# Mutations in an antibody Fv against the milA carrier domain

The target was the carrier domain of the highly reducing polyketide synthase milA from *Cordyceps militaris*.

Target sequence (residues cited without a prefix): DMIFRAFQTVLQKLLRLPADQPVPAEVQILDLGVDSLVAVKMRQWFLKELQVNMPVMKLIGGATVSQVVWSVVHQI

Starting Fv (heavy chain H: and light chain L:, each numbered sequentially): VH: QVQLVQSGAEVKKPGSSVKVSCKASGGTYGYEIYSWVRQAPGQGLEYLGYIDLYDGDTNYNEKFKGRVTITADKSTSTAYMELSSLRSEDTAVYYCARSYSTRGRKKLGFGVWGQGTMVTVSS VL: DVVMTQSPLSLPVTLGQPASISCRSSQSLLDSNGFNHLNWFQQRPGQSPRRLIVKAFNRSSGVPDRFSGSGSGTDFTLKISRVEAEDVGVYYCMQSLQLPLTFGQGTKLEIK

Structure prediction before any mutation:
Amino acid sequence: DMIFRAFQTVLQKLLRLPADQPVPAEVQILDLGVDSLVAVKMRQWFLKELQVNMPVMKLIGGATVSQVVWSVVHQI
Amino acid sequence: QVQLVQSGAEVKKPGSSVKVSCKASGGTYGYEIYSWVRQAPGQGLEYLGYIDLYDGDTNYNEKFKGRVTITADKSTSTAYMELSSLRSEDTAVYYCARSYSTRGRKKLGFGVWGQGTMVTVSS
Amino acid sequence: DVVMTQSPLSLPVTLGQPASISCRSSQSLLDSNGFNHLNWFQQRPGQSPRRLIVKAFNRSSGVPDRFSGSGSGTDFTLKISRVEAEDVGVYYCMQSLQLPLTFGQGTKLEIK
Repeated sequence: DMIFRAFQTVLQKLLRLPADQPVPAEVQILDLGVDSLVAVKMRQWFLKELQVNMPVMKLIGGATVSQVVWSVVHQI
Repeated sequence: QVQLVQSGAEVKKPGSSVKVSCKASGGTYGYEIYSWVRQAPGQGLEYLGYIDLYDGDTNYNEKFKGRVTITADKSTSTAYMELSSLRSEDTAVYYCARSYSTRGRKKLGFGVWGQGTMVTVSS
Repeated sequence: DVVMTQSPLSLPVTLGQPASISCRSSQSLLDSNGFNHLNWFQQRPGQSPRRLIVKAFNRSSGVPDRFSGSGSGTDFTLKISRVEAEDVGVYYCMQSLQLPLTFGQGTKLEIK
């Protein structure tokens, strides 16, 4: 829950989504418009804030929002 | 899982209009794009246009210029497609499909489709 | 308009054997960020289309791993490693780089 909310906030900022709207958990992050630049910023955020290595290729390779959260939860 | 539920089949006379609805069962997030595609019997898929809920931007395939109007109602999570001046050639199944718009770019991937609405145009 | 050309238009396949469907575009679908705006859809008899692949390579959620996409620029391929009975239907490619969005003519996959 806390990890999902934190990731949602980062996605909303980086993708310029409405802050008062939830991010769909079952959507592939690629469908939300994550490019390699955004993915690098997400990787840096995961490392800095959560001490988690998140490969850029996972973020742009078809993972859903929920799959990324699940991966993070299992690393911490 | 979100579903797009479309209005029921319609039988129309030439020269009339039809308005097909497409309701998102899980609601809308405000950055969806609803697109419309049709398929005449035994034929392939043909793009009609879209509406982007974020900014209200619309696009229409020039093939249907002046006959297609696409609108949406965010409060009911419903998109609409209206086709006017119907001809027998407009007999088809009409589908809605959903995509997202982010960072000013349209991600027209059509990840979710409605069940389709048969529109039959006959005298 | 970007013209999308599929081949073959009819594809009879023996159950359990691989299948390959080609899609060519009249213009490159590769954007400046390195993404190919080519998508694959499956339409089973009597059903609405279902997306299989987005941006040339990326399998949609819930799509079996026997489906894969490849290619770049103007030439793309959808592969099914081992055809199952449920794979019967019509397959469409669609370009999403330029408006109007355009589809290939469809490839009808049948079990022979």

All structures were computed, and all effects on binding were predicted from them rather than measured.

## Variant 1: L:Val54→Arg

Introduced into the binder, L:Val54→Arg lowered the predicted affinity. It replaced a small hydrophobic framework residue with a long, charged one. Neither design could be placed reliably on the target, so contacts offered no explanation. The starting design remained the running best.

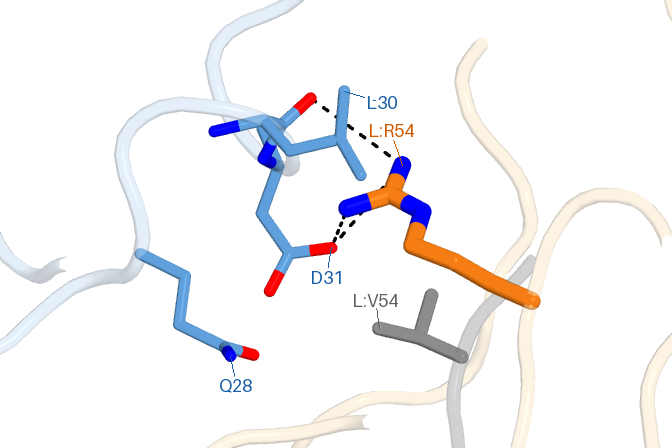
L:Val54→Arg, with the old side chain in gray, the new one in orange, and target Gln28, Leu30 and Asp31 in blue. These views use one predicted model apiece and draw its polar contacts as dashes; the text goes by what most predictions agree on, which may be fewer bonds.

## Variant 2: H:Lys107→Asn

H:Lys107→Asn yielded a binder predicted to grip the target far more firmly than the running best. The previously uncertain complex took on a defined arrangement, yet the new CDR-H3 asparagine only grazed Asp31, Leu32 and Gly33. Such faint contact did not explain the gain, although a shorter, neutral side chain may have let the loop settle more easily. The mutation was carried forward.

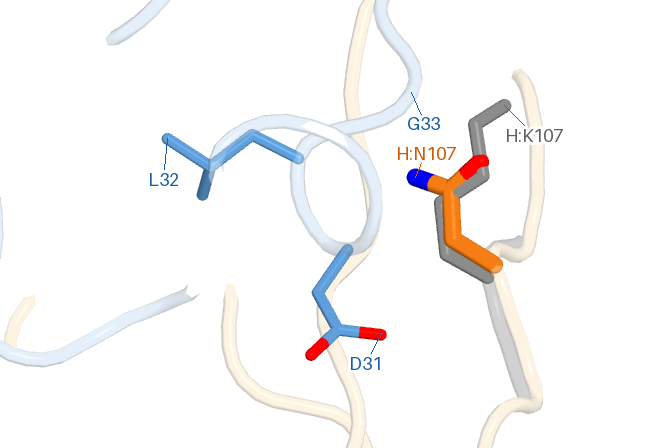
H:Lys107→Asn with target Asp31, Leu32 and Gly33.

## Variant 3: H:Thr102→Gln

On evaluation, the H:Thr102→Gln variant was predicted to bind more weakly than the running best. In CDR-H3, threonine had rested against Leu17 and Leu32 and hydrogen-bonded to the Leu32 backbone. Glutamine instead bonded to the Leu15 backbone and lay against Gly33. Neighbouring H:Arg103 lost its hold on Leu15 and its salt bridge to Asp35, suggesting that the longer side chain disturbed the loop. Threonine was retained.

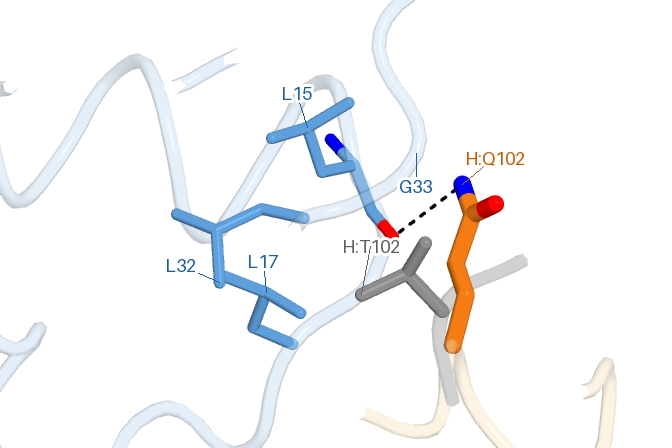
H:Thr102→Gln with target Leu15, Leu17, Leu32 and Gly33.

## Variant 4: H:Tyr31→Phe

In models of the complex, the H:Tyr31→Phe variant bound about as favorably as the running best. Either ring in CDR-H1 met Leu17, Pro18 and Pro24. Removing the hydroxyl cost a hydrogen bond to the Pro22 backbone, while H:Thr102 gained contact with Leu15. The bond apparently mattered little, or its loss was offset. The mutation was not adopted.

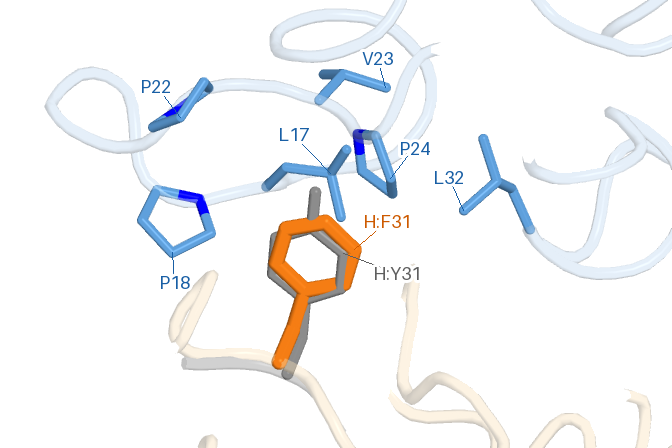
H:Tyr31→Phe with target Leu17, Pro18, Pro22 and Pro24.

## Variant 5: L:Asn58→Val

With L:Asn58→Val, predicted binding strength moved upward. The CDR-L2 asparagine had touched Leu30 and Gly61, whereas valine kept only Leu30. A nonpolar side chain plausibly made a better partner for that leucine than an amide did. The backbone of L:Ser61 also gained a hydrogen bond to Gln28, which may have contributed. This variant became the running best.

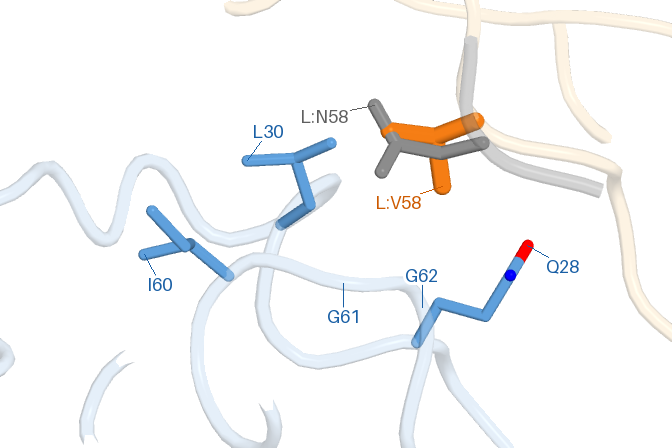
L:Asn58→Val with target Gln28, Leu30 and Gly61.

## Variant 6: H:Tyr31→Phe + H:Arg105→Asp + L:Ser61→Tyr

Introduced together, H:Tyr31→Phe + H:Arg105→Asp + L:Ser61→Tyr severely compromised the predicted affinity. H:Phe31 again lacked the bond to Pro22, while L:Tyr61 kept the backbone bond to Gln28 and added packing against Gln28, Thr64 and Gln67. H:Arg105 had formed a salt bridge with Asp35, but aspartate found no lasting partner. Elsewhere, H:Arg103 left Val38 and H:Tyr54 gained a hydrogen bond to the Arg16 backbone. Charge reversal near Asp35 was a likely cause, though it was not tested alone. The set was dropped.

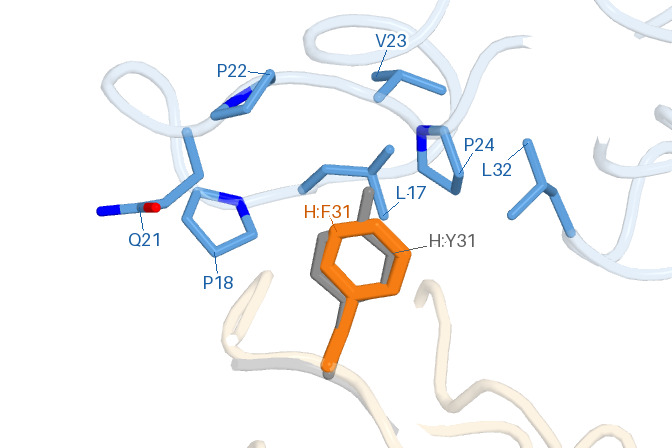
H:Tyr31→Phe with target Leu17, Pro18, Gln21, Pro22 and Pro24.

## Variant 7: H:Arg103→Pro

H:Arg103→Pro produced a binder expected to hold the target far less firmly than the running best. This CDR-H3 arginine had nestled against Leu14, Leu15 and Val38, bonded backbone to backbone with Leu15, and formed a salt bridge with Asp35. Proline, which has no charge, long arm or backbone NH, engaged only Arg16, through packing and a backbone hydrogen bond. New contacts between H:Arg105 and Gly33 evidently did not compensate, and arginine stayed.

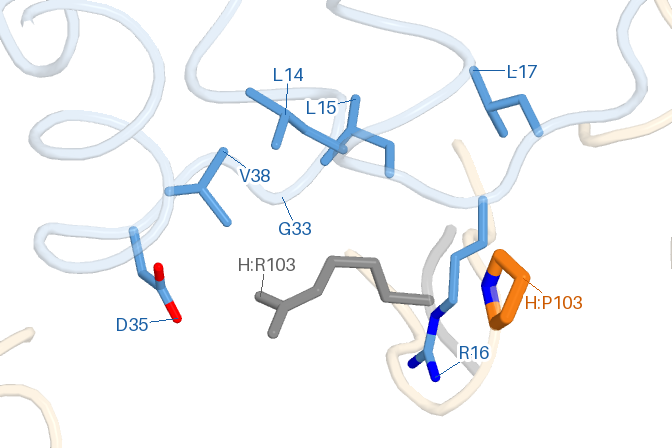
H:Arg103→Pro with target Leu14, Leu15, Arg16, Asp35 and Val38.

## Variant 8: H:Tyr100→His

When H:Tyr100→His was evaluated, computed binding was much weaker than for the running best. The CDR-H3 tyrosine had covered Pro24, Val27 and Leu32, but histidine no longer reached Pro24. Its smaller, more polar ring was probably a poorer match for this hydrophobic patch. Tyrosine was kept.

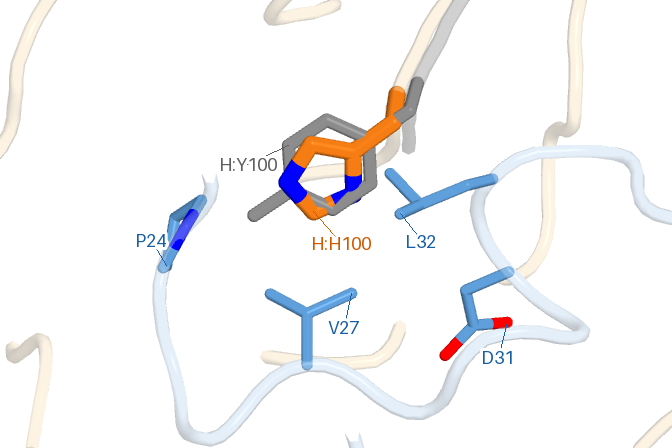
H:Tyr100→His with target Pro24, Val27, Asp31 and Leu32.

## Variant 9: H:Tyr29→Val + H:Tyr54→Phe + L:Ser61→Thr

In the modelled complex, H:Tyr29→Val + H:Tyr54→Phe + L:Ser61→Thr gave more favorable binding than the running best. In CDR-H1, valine kept the tyrosine's contact with Pro22 but lost Pro24. In CDR-H2, phenylalanine settled against Pro18, where tyrosine had only brushed Arg16 and Pro18. In CDR-L2, the backbone bond to Gln28 gave way to glancing contact with Gln28 and Thr64. Closer packing of ring against proline may have helped, but no single mutation could be credited. All three were carried forward.

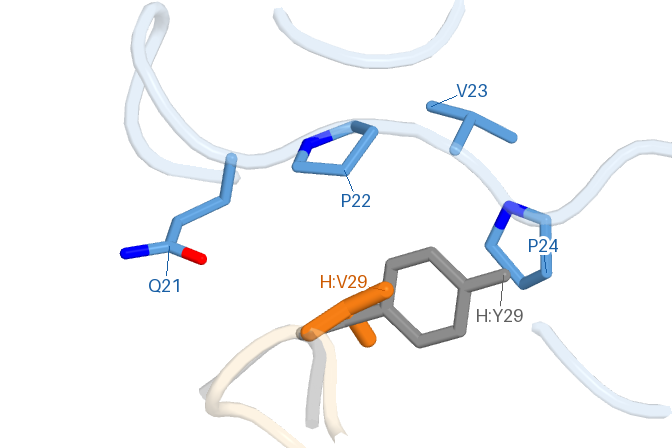
H:Tyr29→Val with target Gln21, Pro22, Val23 and Pro24.

## Variant 10: H:Val29→Tyr + H:Phe54→Tyr + H:Arg103→Pro

For H:Val29→Tyr + H:Phe54→Tyr + H:Arg103→Pro, the predicted shift in affinity was downward. H:Tyr29 regained Pro24 and H:Tyr54 stayed against Pro18. Proline again traded the arginine's network for contact with Arg16, and H:Thr102 lost Leu32, although H:Arg105 gained a bond to the Gly33 backbone. Variant 7 pointed to proline as the main liability, but the contacts did not explain the milder penalty here. The running best was unchanged.

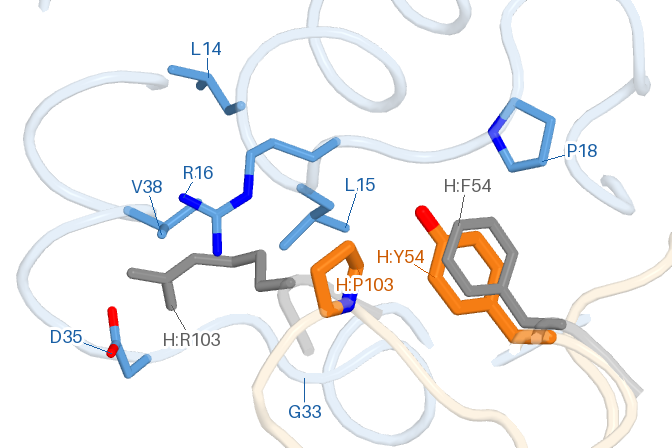
H:Arg103→Pro and H:Phe54→Tyr with target Leu15, Arg16, Pro18 and Asp35.

## Variant 11: H:Tyr100→Leu + H:Asn107→Ser + L:Val58→Leu

Built into the binder, H:Tyr100→Leu + H:Asn107→Ser + L:Val58→Leu greatly reduced the predicted affinity. Beforehand, H:Tyr100 had covered its hydrophobic patch, H:Asn107 had skimmed Asp31 to Gly33, and L:Val58 had met Leu30. Afterwards, the binder had no dependable placement. Loss of the tyrosine ring was a plausible cause, given variant 8, but the effects could not be separated. None of these mutations was kept.

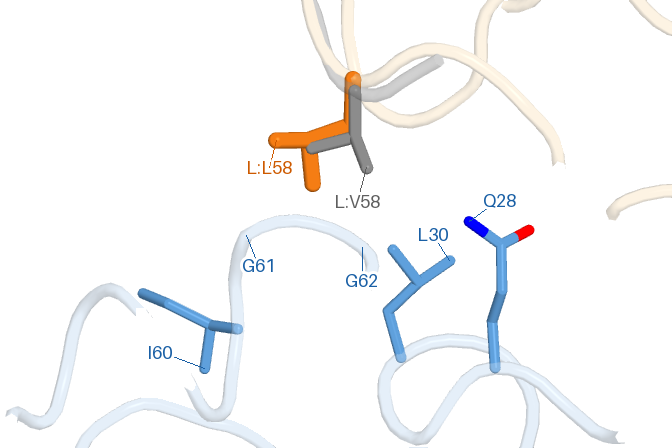
L:Val58→Leu with target Gln28, Leu30, Ile60 and Gly61.

## Variant 12: H:Val29→Tyr + H:Arg103→Pro + H:Asn107→Arg

H:Val29→Tyr + H:Arg103→Pro + H:Asn107→Arg yielded a binder with a far looser predicted grip than the running best. H:Tyr29 reached Pro24 and H:Arg107 leaned on Gly33, but H:Pro103 touched only Arg16. H:Tyr100 exchanged Pro24 for Asp31, and H:Thr102 lost both its packing and its hydrogen bond at Leu32. Proline could account for much of the damage, leaving the share of H:Arg107 uncertain. The variant was set aside.

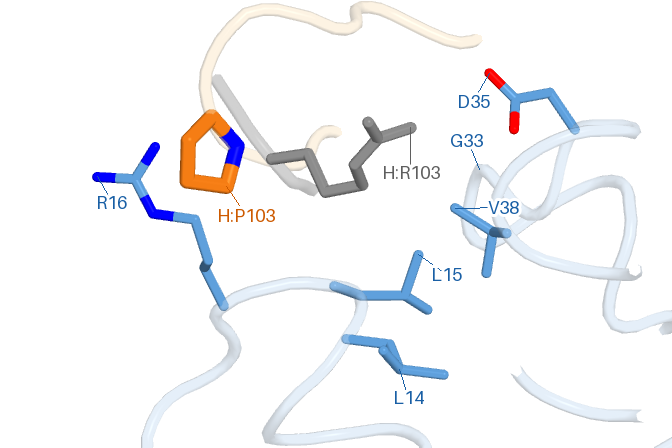
H:Arg103→Pro with target Leu14, Leu15, Arg16, Gly33 and Asp35.

## Variant 13: H:Thr102→Val

Evaluation of H:Thr102→Val predicted much weaker binding than for the running best. Valine, close to threonine in shape, preserved contact with Leu15, Leu17 and Leu32 but had no hydroxyl to offer the Leu32 backbone. H:Arg103 also lost its Leu14 contact, its backbone bond to Leu15 and its salt bridge to Asp35. Together with variant 3, this suggested that a precisely placed hydroxyl helped to position the adjacent arginine. Threonine remained.

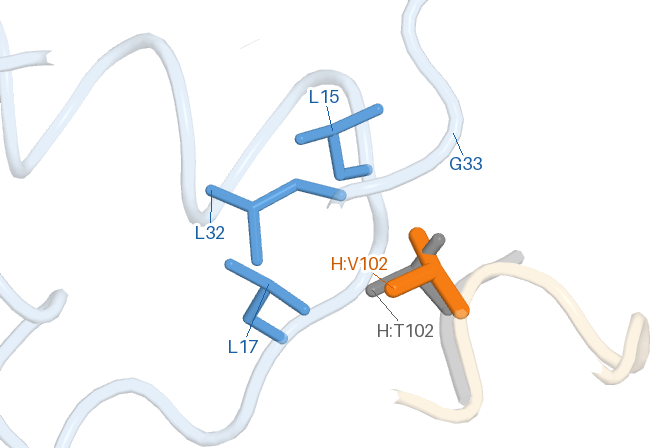
H:Thr102→Val with target Leu15, Leu17, Leu32 and Gly33.

## Variant 14: L:Asn33→His

Modelled with the target, the L:Asn33→His variant bound about as favorably as the running best. The CDR-L1 asparagine had hydrogen-bonded to Asp35, which histidine scarcely reached. That bond may have been dispensable because H:Arg103 and H:Arg105 already engaged the same carboxylate. The mutation was not carried forward.

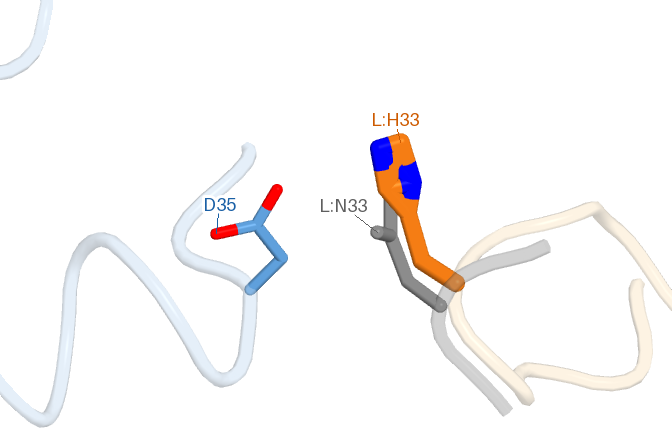
L:Asn33→His with target Asp35.

## Variant 15: H:Tyr100→Arg

With H:Tyr100→Arg, predicted binding strength moved sharply downward. Tyrosine had lain across Pro24, Val27 and Leu32, whereas the arginine variant could not be positioned with any certainty. A flexible, charged side chain was presumably ill suited to that nonpolar surface. The running best stood.

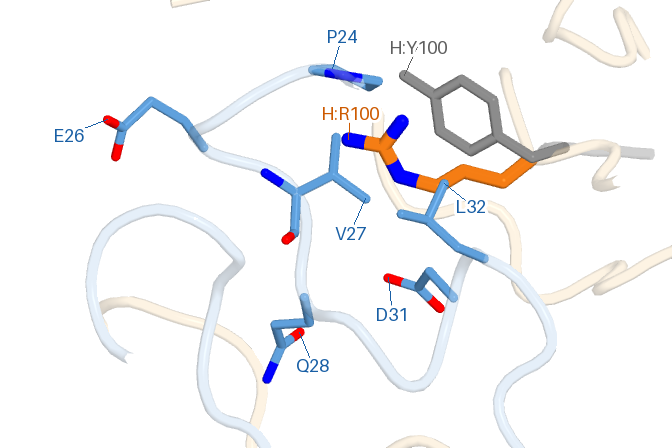
H:Tyr100→Arg, laid onto the earlier design's pose, with target Pro24, Glu26, Val27, Asp31 and Leu32.

## The best design and what the target favored

Variant 9 ranked best overall, with predicted binding far stronger than at the start and a confidently modelled interface. It carried H:Tyr29→Val + H:Tyr54→Phe + H:Lys107→Asn + L:Asn58→Val + L:Ser61→Thr.

Final sequence: VH: QVQLVQSGAEVKKPGSSVKVSCKASGGTVGYEIYSWVRQAPGQGLEYLGYIDLFDGDTNYNEKFKGRVTITADKSTSTAYMELSSLRSEDTAVYYCARSYSTRGRKNLGFGVWGQGTMVTVSS VL: DVVMTQSPLSLPVTLGQPASISCRSSQSLLDSNGFNHLNWFQQRPGQSPRRLIVKAFVRSTGVPDRFSGSGSGTDFTLKISRVEAEDVGVYYCMQSLQLPLTFGQGTKLEIK

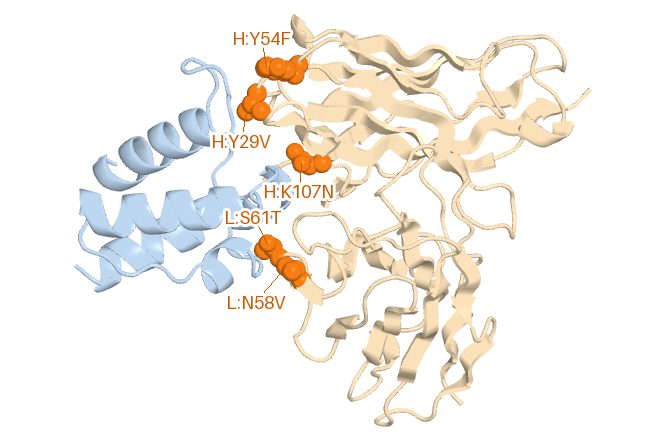
The whole final complex, with the target in pale blue, the binder in pale orange, and side chains that differ from the start as orange spheres.

The predictions favored an interface centred on CDR-H3. The preferred residues were a broad aromatic ring at H:Tyr100, covering Pro24, Val27 and Leu32, and a compact hydroxyl-bearing side chain at H:Thr102, bonding to the Leu32 backbone. H:Arg103 supplied a long arm against Leu14, Leu15 and Val38, a backbone bond to Leu15 and, with H:Arg105, positive charge for Asp35. Neutral H:Asn107 was strongly preferred to lysine despite making little contact.

Around this core, the models favored nonpolar L:Val58 against Leu30, and H:Val29, H:Phe54 and L:Thr61 as a set. H:Tyr31 tolerated phenylalanine, and L:Asn33 tolerated histidine. L:Phe35, L:Arg51, L:Lys55 and L:Arg59 between them engaged Gln28, Leu30, Asp31 and Asp35, but were never varied.

The predictions argued against histidine or arginine in place of H:Tyr100, glutamine or valine in place of H:Thr102, and proline in place of H:Arg103. On the weaker evidence of combined mutations, they also discouraged leucine in place of H:Tyr100 and a negative charge facing Asp35.